# Fitting a nanobody around a receiver-domain tyrosine

A tyrosine sits at the end of a helix on our target, a Cyclobacteriaceae response regulator with a CheY-like receiver domain and a helix-turn-helix DNA-binding domain. Its ring offers a surface to pack against, and its hydroxyl can form hydrogen bonds. The binder is a nanobody.

Target sequence: MENTKNVLIIEDEILIAEDLAFLLEDMGYRHIGIANNSEKALELFCNHQVDLVLCDININGDKDGIETVQVLLQYKKTPIIYISAFSDQKTVQRAIATSPSSFLTKPYNERSVQIAIDLAVANFSKNSLQLEENETYQKLTQREREIIALIAEGKTSSEIADRLYISPTTAAKHRNNILAKTGCNNTSEVIKLLYS

Starting nanobody: QVQLQESGGGLVQPGGSLRLSCAASGSTSGILVMGWYRQVPGKERELVATINTDGYTNFADSARGRFTISRGNAKNTVYLQMNNLKPEDTAVYYCWSLSLGRSPSTTWGQGTQVTVSS

Backbone model:
Amino acid sequence: MENTKNVLIIEDEILIAEDLAFLLEDMGYRHIGIANNSEKALELFCNHQVDLVLCDININGDKDGIETVQVLLQYKKTPIIYISAFSDQKTVQRAIATSPSSFLTKPYNERSVQIAIDLAVANFSKNSLQLEENETYQKLTQREREIIALIAEGKTSSEIADRLYISPTTAAKHRNNILAKTGCNNTSEVIKLLYS
Amino acid sequence: QVQLQESGGGLVQPGGSLRLSCAASGSTSGILVMGWYRQVPGKERELVATINTDGYTNFADSARGRFTISRGNAKNTVYLQMNNLKPEDTAVYYCWSLSLGRSPSTTWGQGTQVTVSS
Repeated sequence: MENTKNVLIIEDEILIAEDLAFLLEDMGYRHIGIANNSEKALELFCNHQVDLVLCDININGDKDGIETVQVLLQYKKTPIIYISAFSDQKTVQRAIATSPSSFLTKPYNERSVQIAIDLAVANFSKNSLQLEENETYQKLTQREREIIALIAEGKTSSEIADRLYISPTTAAKHRNNILAKTGCNNTSEVIKLLYS
Repeated sequence: QVQLQESGGGLVQPGGSLRLSCAASGSTSGILVMGWYRQVPGKERELVATINTDGYTNFADSARGRFTISRGNAKNTVYLQMNNLKPEDTAVYYCWSLSLGRSPSTTWGQGTQVTVSS
């Protein structure tokens, strides 16, 4: 069933966590557990299929919720919803740097949780497909896409040729084909067009 | 604390095979997961495959069916067998580990270049 998702709850206040778990199950989600610290969160996340994470920013232990999510996302890209009473600018910036899928502000209810989940799923899907959905990028060959990635890293035509084990003349031909297909006058314009 | 040493990278023709290995040393008793990520220039590191201490494996869609991951007898070494290699598999491959404890931590290897010529 497409609506059945496995959810991990990261929250160190047990009554709050159990209320959230009950709410999620009443809404048709399956929680795989409640983690009250970073170690438990990682153990559950790595040993189960997790489709979504709801994570309180403030949890006790050596790592807070944001630091915990940073480790989780190294293992597997997954939709993240932070739960917060909303804090100062510094905390907000730390959370945003992890590219979360959504935020849920306390106090919450079934409607606000569902909206946060819907946004998280939608935003996560968009981020995963951004470059692949670019119509100009779709017209490029696989080799041209490889060359564009090296150009974005700042490699010269000679370095690209060396890296891809092709002649400098072949690399230049691919570069010219990219410019023709994108309608750009130089590689900086190509990068701006595709990576903006 | 944990140190990771990769080997086995190199140049291979399309359709060929390579086997990467990664040996962990140091404080290895807390390792929960080991695996392989790769980085194409201009992109973030992306998952290739992981294996946990229970033998549970996870693969990126691009690797599923072509790559296998296994642990050595001592379980401090992981192997990535890469078959039917394609030019798009060209990347720097990094060994990665996740260790549990009061303050869980991750460790990256130095990376090994895999190049699939066209």

Residues are numbered sequentially along each chain, not by an antibody scheme. Every structure and every effect on binding here is computed, not measured.

The tyrosine is target Tyr75, next to Gln74. A second target helix presents Glu39, Leu42, Glu43, Cys46 and Asn47, and a loop carries Asp62 and Lys63. Each candidate makes substitutions in the nanobody and is compared with the baseline, the best design so far.

## 1. Is N58Q+W96L+P104Y a predicted upgrade?

In CDR2, Asn58 grazes target Tyr75. In CDR3, Trp96 hydrogen-bonds to target Gln74 and packs against it and Tyr75. Pro104 rests on target Ser38, Glu39 and Leu42, its backbone bonding to Lys63.

Prediction: No, it's a large downgrade, with no reliable bound arrangement. Leucine lacks tryptophan's broad ring and hydrogen-bond donor, and tyrosine may crowd the proline's spot.

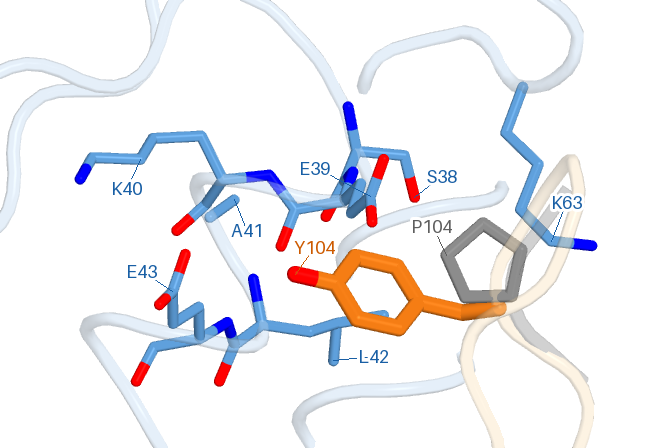
P104Y on the baseline pose near target Ser38, Glu39, Leu42 and Lys63, with the old side chain gray, the new one orange and target residues blue. In every panel, a dashed line is a polar contact in that particular model; some don't hold up in repeat predictions, and the text doesn't count them.

## 2. Does predicted binding survive L100H+G101M+T106L intact?

All three sit in CDR3. Leu100 leans on target Glu39, Gly101 brushes it, and Thr106 packs against and hydrogen-bonds to target Gln74.

Prediction: No, it weakens sharply. The model cannot place this candidate with confidence. Glycine permits backbone turns that methionine resists, so the loop's shape may suffer.

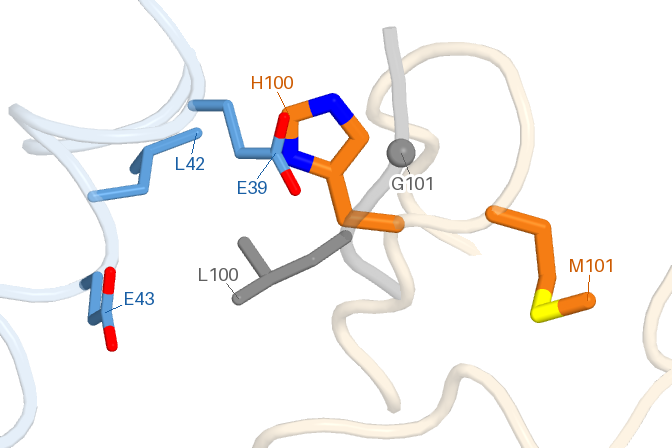
L100H+G101M on the baseline pose, beside target Glu39, Leu42 and Glu43.

## 3. Is Y56D+P104L+T106A a poorer binder in the model?

Tyr56 in CDR2 only skims target Tyr75. Pro104 lies against the target's Glu39 helix, and Thr106 bonds to target Gln74.

Prediction: Yes, far poorer, and its position is uncertain. Leucine keeps proline's greasiness but lacks its backbone constraint, which may matter here.

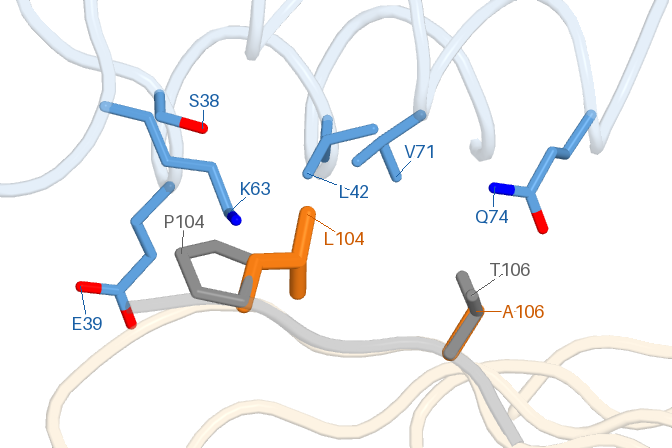
P104L+T106A on the baseline pose, near target Glu39, Leu42, Lys63 and Gln74.

## 4. Is L98F+L100V+G101A expected to bind less well?

In CDR3, Leu98 meets target Leu42, while Leu100 and, faintly, Gly101 touch target Glu39.

Prediction: Yes, much less well, with no convincing docked structure. The new side chains are all nonpolar, which suggests that shape matters as well as hydrophobicity.

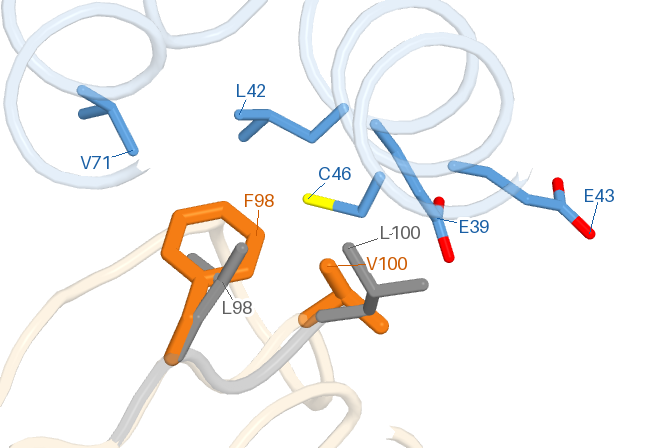
L98F+L100V on the baseline pose, near target Glu39, Leu42 and Val71.

## 5. Is the modelled binder improved by V33F+N52K+L98M?

Val33 in CDR1 sits against target Cys46 and Tyr75. Asn52 in CDR2 hydrogen-bonds to target Asn47, and Leu98 contacts target Leu42.

Prediction: It appears not; binding worsens greatly, and no dependable complex emerges. Phenylalanine and lysine may need more room than the area around Cys46 offers.

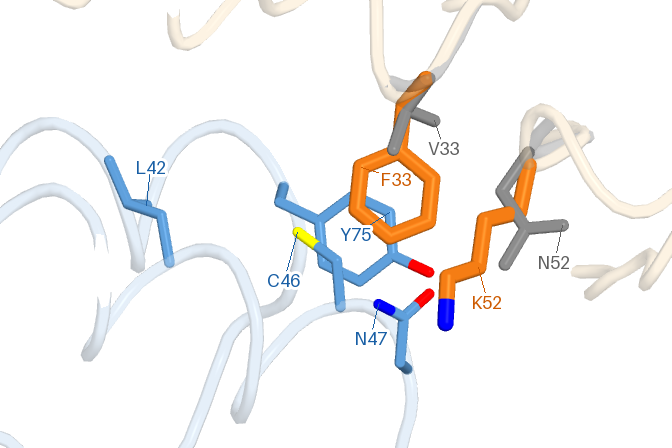
V33F+N52K on the baseline pose, near target Cys46, Asn47 and Tyr75.

## 6. Is W96Y+S103N+P104S a predicted upgrade?

Trp96 covers target Gln74 and Tyr75. Further along CDR3, Ser103 touches target Asp62, and Pro104 meets target Ser38, Glu39 and Leu42.

Prediction: No, it's a steep downgrade, without a trustworthy pose. Tyrosine is aromatic but may not reproduce tryptophan's bonding geometry, and serine probably loosens the loop.

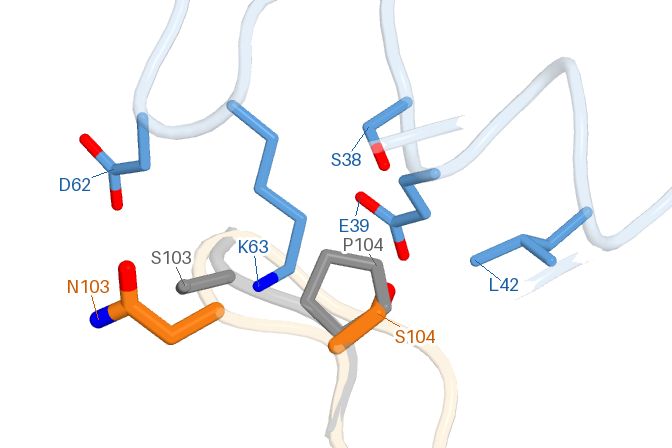
P104S+S103N on the baseline pose, near target Glu39, Leu42, Asp62 and Lys63.

## 7. Does predicted binding survive L100F+G101D+P104G intact?

Leu100, Gly101 and Pro104 all face target Glu39, the glycine only just reaching it.

Prediction: No, it weakens severely, leaving the binder's placement unresolved. Aspartate could repel the glutamate, and glycine at 104 trades rigidity for flexibility.

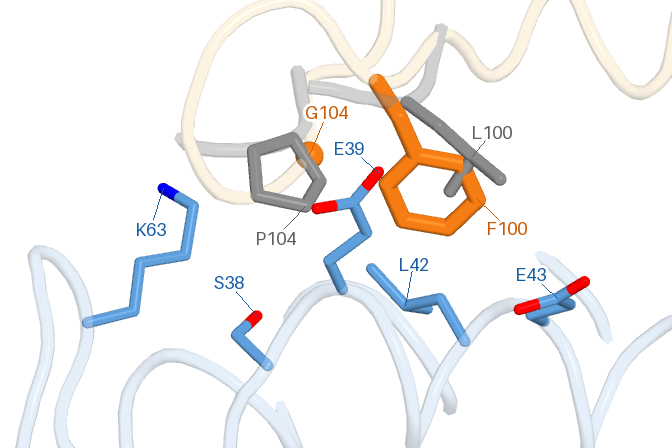
L100F+P104G on the baseline pose, near target Glu39, Leu42 and Lys63.

## 8. Is L32I+N52F+L98F a poorer binder in the model?

Leu32 in CDR1 rests on target Cys46, Asn52 bonds to target Asn47, and Leu98 lies against target Leu42.

Prediction: Yes, poorer by a wide margin, with no credible docking. Phenylalanine at 52 cannot make the side-chain hydrogen bond, and two new rings may overfill the interface.

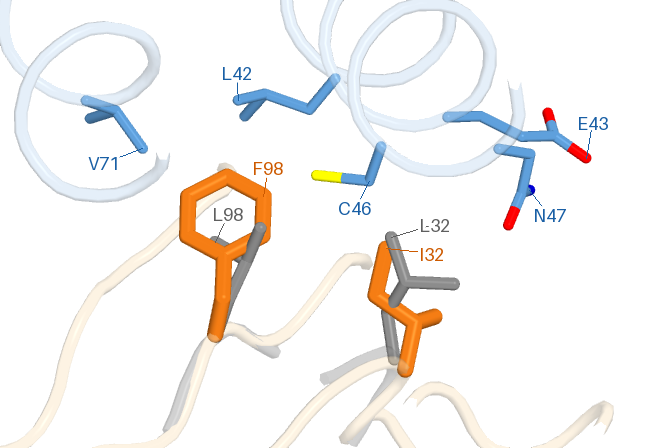
L98F+L32I on the baseline pose, near target Leu42, Cys46 and Val71.

## 9. Is L98V+S103T+P104V expected to bind less well?

Leu98 and Pro104 share target Leu42, and Ser103 sits against target Asp62.

Prediction: Yes, far less well; the model settles on no clear complex. Valine and threonine branch close to the backbone, which could distort CDR3.

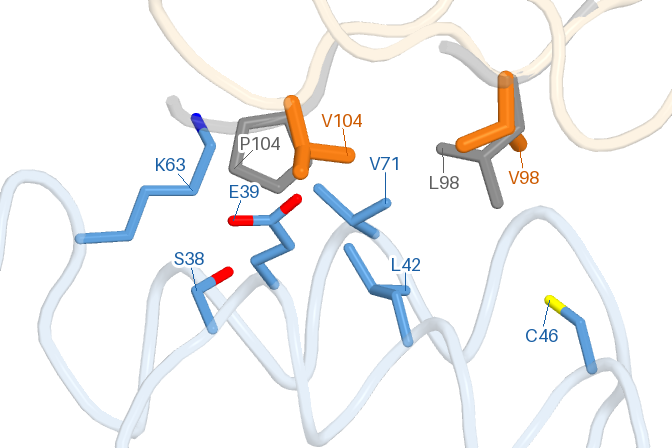
P104V+L98V on the baseline pose, near target Glu39, Leu42 and Val71.

## 10. Is the modelled binder improved by T50V+N58L+T106L?

In CDR2, Thr50 packs against target Tyr75 and Asn58 grazes it. Thr106 bonds to target Gln74.

Prediction: It appears not; binding is much worse and the pose doubtful. All three substitutions remove polar groups, which may suit this partly polar patch poorly.

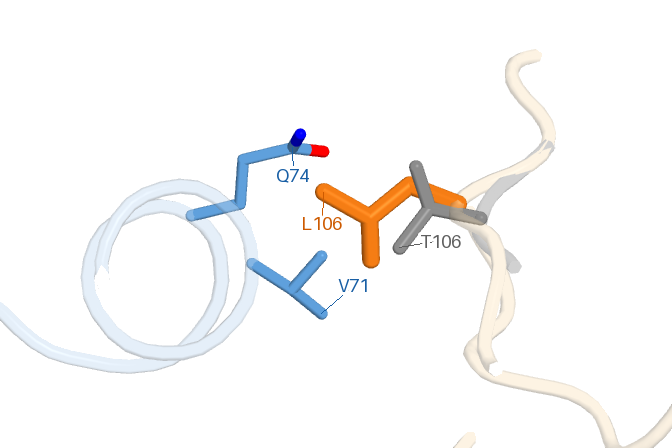
T106L on the baseline pose, beside target Val71 and Gln74.

## 11. Is L32W+S103K+T106F a predicted upgrade?

Leu32 touches target Cys46, Ser103 touches target Asp62, and Thr106 bonds to target Gln74.

Prediction: No, it's a major downgrade, with no firm placement. Lysine could in principle pair with Asp62, but three larger side chains may be too much bulk.

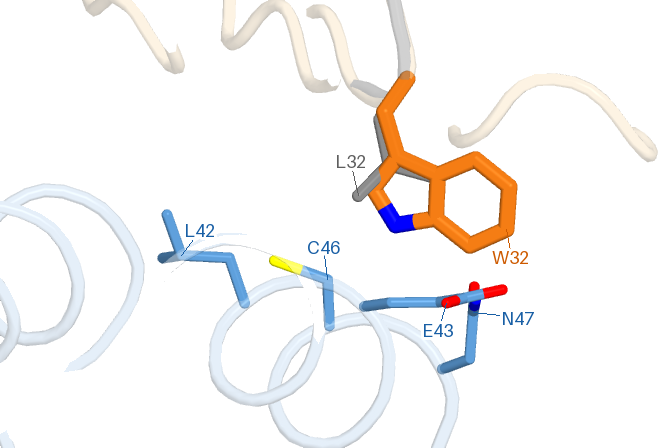
L32W on the baseline pose, near target Leu42, Glu43, Cys46 and Asn47.

## 12. Does predicted binding survive Y56W+G101D+T106F intact?

Tyr56 and Gly101 make only glancing contact, with target Tyr75 and Glu39 respectively. Thr106 engages target Gln74.

Prediction: No, it weakens drastically, and no bound structure is convincing. An acid near Glu39 is again a suspect, as are the larger rings.

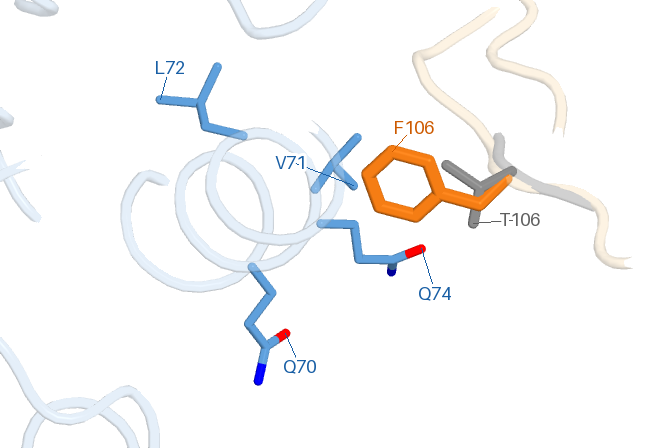
T106F on the baseline pose, near target Gln70, Val71 and Gln74.

## 13. Is Y56L+G101D+T106I a poorer binder in the model?

The same positions change: Tyr56 near target Tyr75, Gly101 near target Glu39, and Thr106 against target Gln74.

Prediction: Yes, much poorer, again without a reliable pose. Smaller replacements at 56 and 106 bring no rescue. The shared G101D may be responsible, but it is never tested alone.

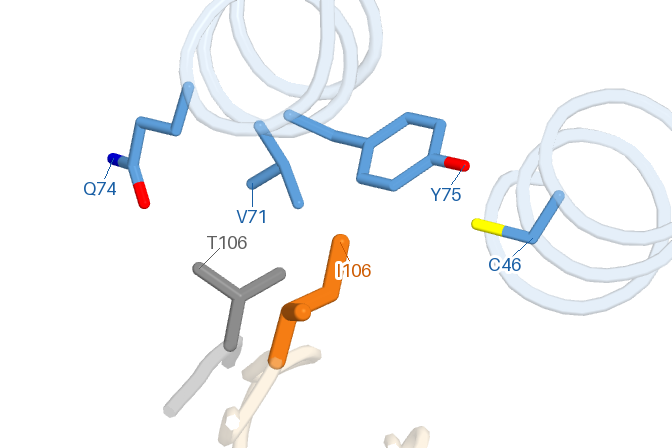
T106I near target Val71, Gln74 and Tyr75.

## 14. Is V33A+Y56N+S103P expected to bind less well?

Val33 contacts target Cys46 and Tyr75, Tyr56 skims Tyr75, and Ser103 touches target Asp62.

Prediction: No, it binds far better, and all three substitutions enter the baseline.

Ala33 keeps Tyr75 but leaves Cys46, Asn56 still just brushes Tyr75, and Pro103 packs against both Asp62 and Lys63. Elsewhere, Leu32 reaches target Leu42, Thr50 bonds to Tyr75's backbone, and Asn52 switches its bond from target Asn47 to Cys46's backbone. The hydrogen bonds from Pro104's backbone to Lys63 and from Thr106 to Gln74 disappear, so neither seems essential.

Smaller side chains may let the nanobody settle closer while proline stiffens CDR3, though the credit cannot be divided.

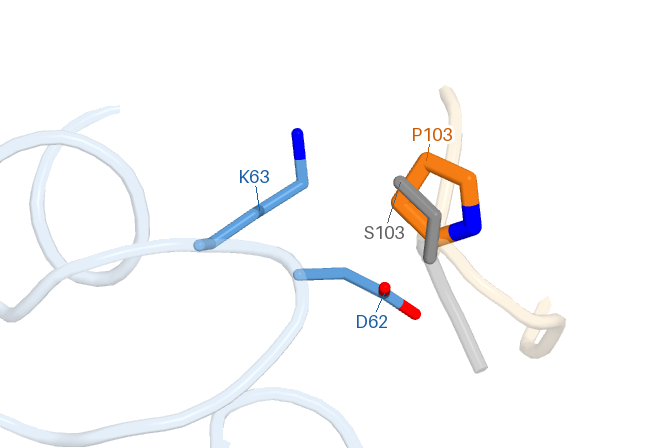
S103P beside target Asp62 and Lys63.

## 15. Is the modelled binder improved by L32V+N58D+T106L?

In this baseline, Leu32 packs against target Leu42 and Cys46. Asn58 hydrogen-bonds to target Tyr75 and contacts it and Lys76. Thr106 merely grazes target Val71 and Gln74.

Prediction: It appears not; binding falls a long way, and the docking is uncertain. Valine may be too short to span Leu32's contacts, and an acid near Lys76 brings no evident rescue.

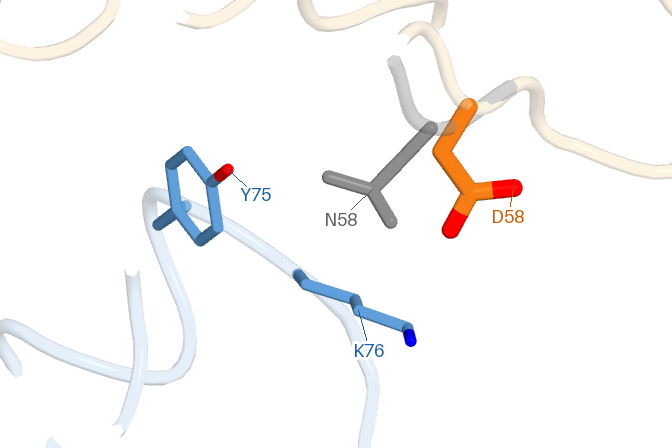
N58D beside target Tyr75 and Lys76.

## 16. Is N58L+R102G+T106G a predicted upgrade?

Asn58 engages target Tyr75 and Lys76, Arg102 in CDR3 forms a salt bridge with target Glu39, and Thr106 lightly touches target Val71 and Gln74.

Prediction: No, it's a large downgrade, with no dependable pose. Glycine cannot form the salt bridge, and two extra glycines probably make CDR3 floppier.

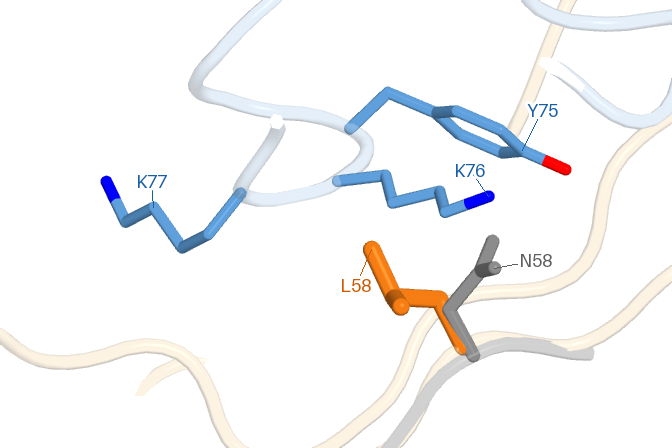
N58L on the baseline pose, near target Tyr75, Lys76 and Lys77.

## 17. Does predicted binding survive N52S+D54N+N58Y intact?

All three lie in CDR2. Asn52 bonds to target Cys46's backbone and packs against target Tyr75. Asp54 has no steady partner, and Asn58 engages Tyr75 and target Lys76.

Prediction: Yes, and it improves. All three substitutions are carried forward.

Ser52 keeps the old contacts, packs against Cys46 and adds a bond to target Asn47. Asn54 rests on Asn47 and bonds to its backbone. Tyr58 gives up the Tyr75 contacts and lies against Lys76 and Lys77, whose long side chains suit an aromatic ring. Asn56 now bonds to the backbones of target Cys46 and His48, and Leu32 reaches target Glu43, while Pro104 leaves target Ser38.

The richer hydrogen-bond network probably helps, although no substitution is isolated.

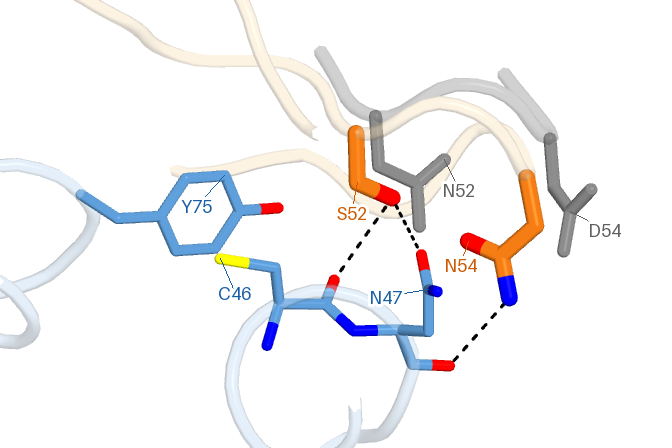
N52S+D54N near target Cys46, Asn47 and Tyr75.

## 18. Is L32F+N54R+T106N a poorer binder in the model?

Leu32 spans target Leu42, Glu43 and Cys46. Asn54 contacts target Asn47 and bonds to its backbone, and Thr106 brushes target Val71 and Gln74.

Prediction: Yes, a far poorer binder.

Phe32 keeps the same partners and Asn106 gains a bond to Gln74. Arg54 still touches Asn47 but loses the backbone bond. Asn56 loses its bond to target His48's backbone, and Leu100 leaves target Glu39. Disruption of the CDR2 network may outweigh the new bond.

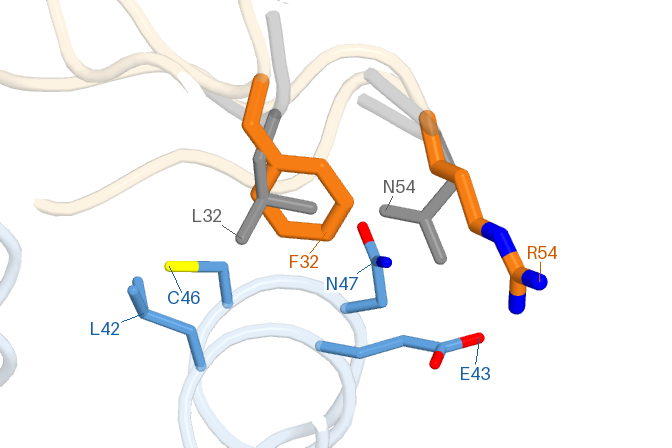
L32F+N54R near target Leu42, Glu43, Cys46 and Asn47.

## What this target wants

The best design is candidate 17, carrying V33A+N52S+D54N+Y56N+N58Y+S103P. It has a confidently modelled interface and is predicted to bind far better than the start.

Final nanobody: QVQLQESGGGLVQPGGSLRLSCAASGSTSGILAMGWYRQVPGKERELVATISTNGNTYFADSARGRFTISRGNAKNTVYLQMNNLKPEDTAVYYCWSLSLGRPPSTTWGQGTQVTVSS

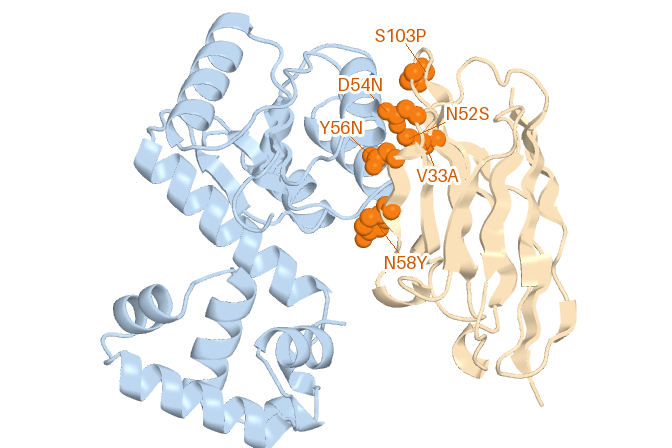
The whole final complex, with the target pale blue, the binder pale orange and side chains that differ from the start as orange spheres.

The predictions favor surrounding target Tyr75 with a small Ala33, a hydrogen-bonding Thr50 and a broad Trp96. Trp96 also bonds to target Gln74, whose backbone is held by the nanobody's framework Tyr37.

Along target Cys46 to Gln49, they favor compact, neutral, polar side chains that can reach the backbone: Ser52, Asn54 and Asn56. An aromatic Tyr58 suits target Lys76 and Lys77. Leucines at 32, 98 and 100 cover the target's Glu39 helix, while prolines at 103 and 104 fit against target Asp62 and Lys63 respectively.

The predictions argue against bulk at 32, 33 and 52, an acid at 101, and replacing Trp96, Leu98 or Pro104. Every candidate that changes Thr106 also fares badly, which its light final contact does not explain. Because substitutions always come in groups, these cautions are inferences about combinations, and no single one is established.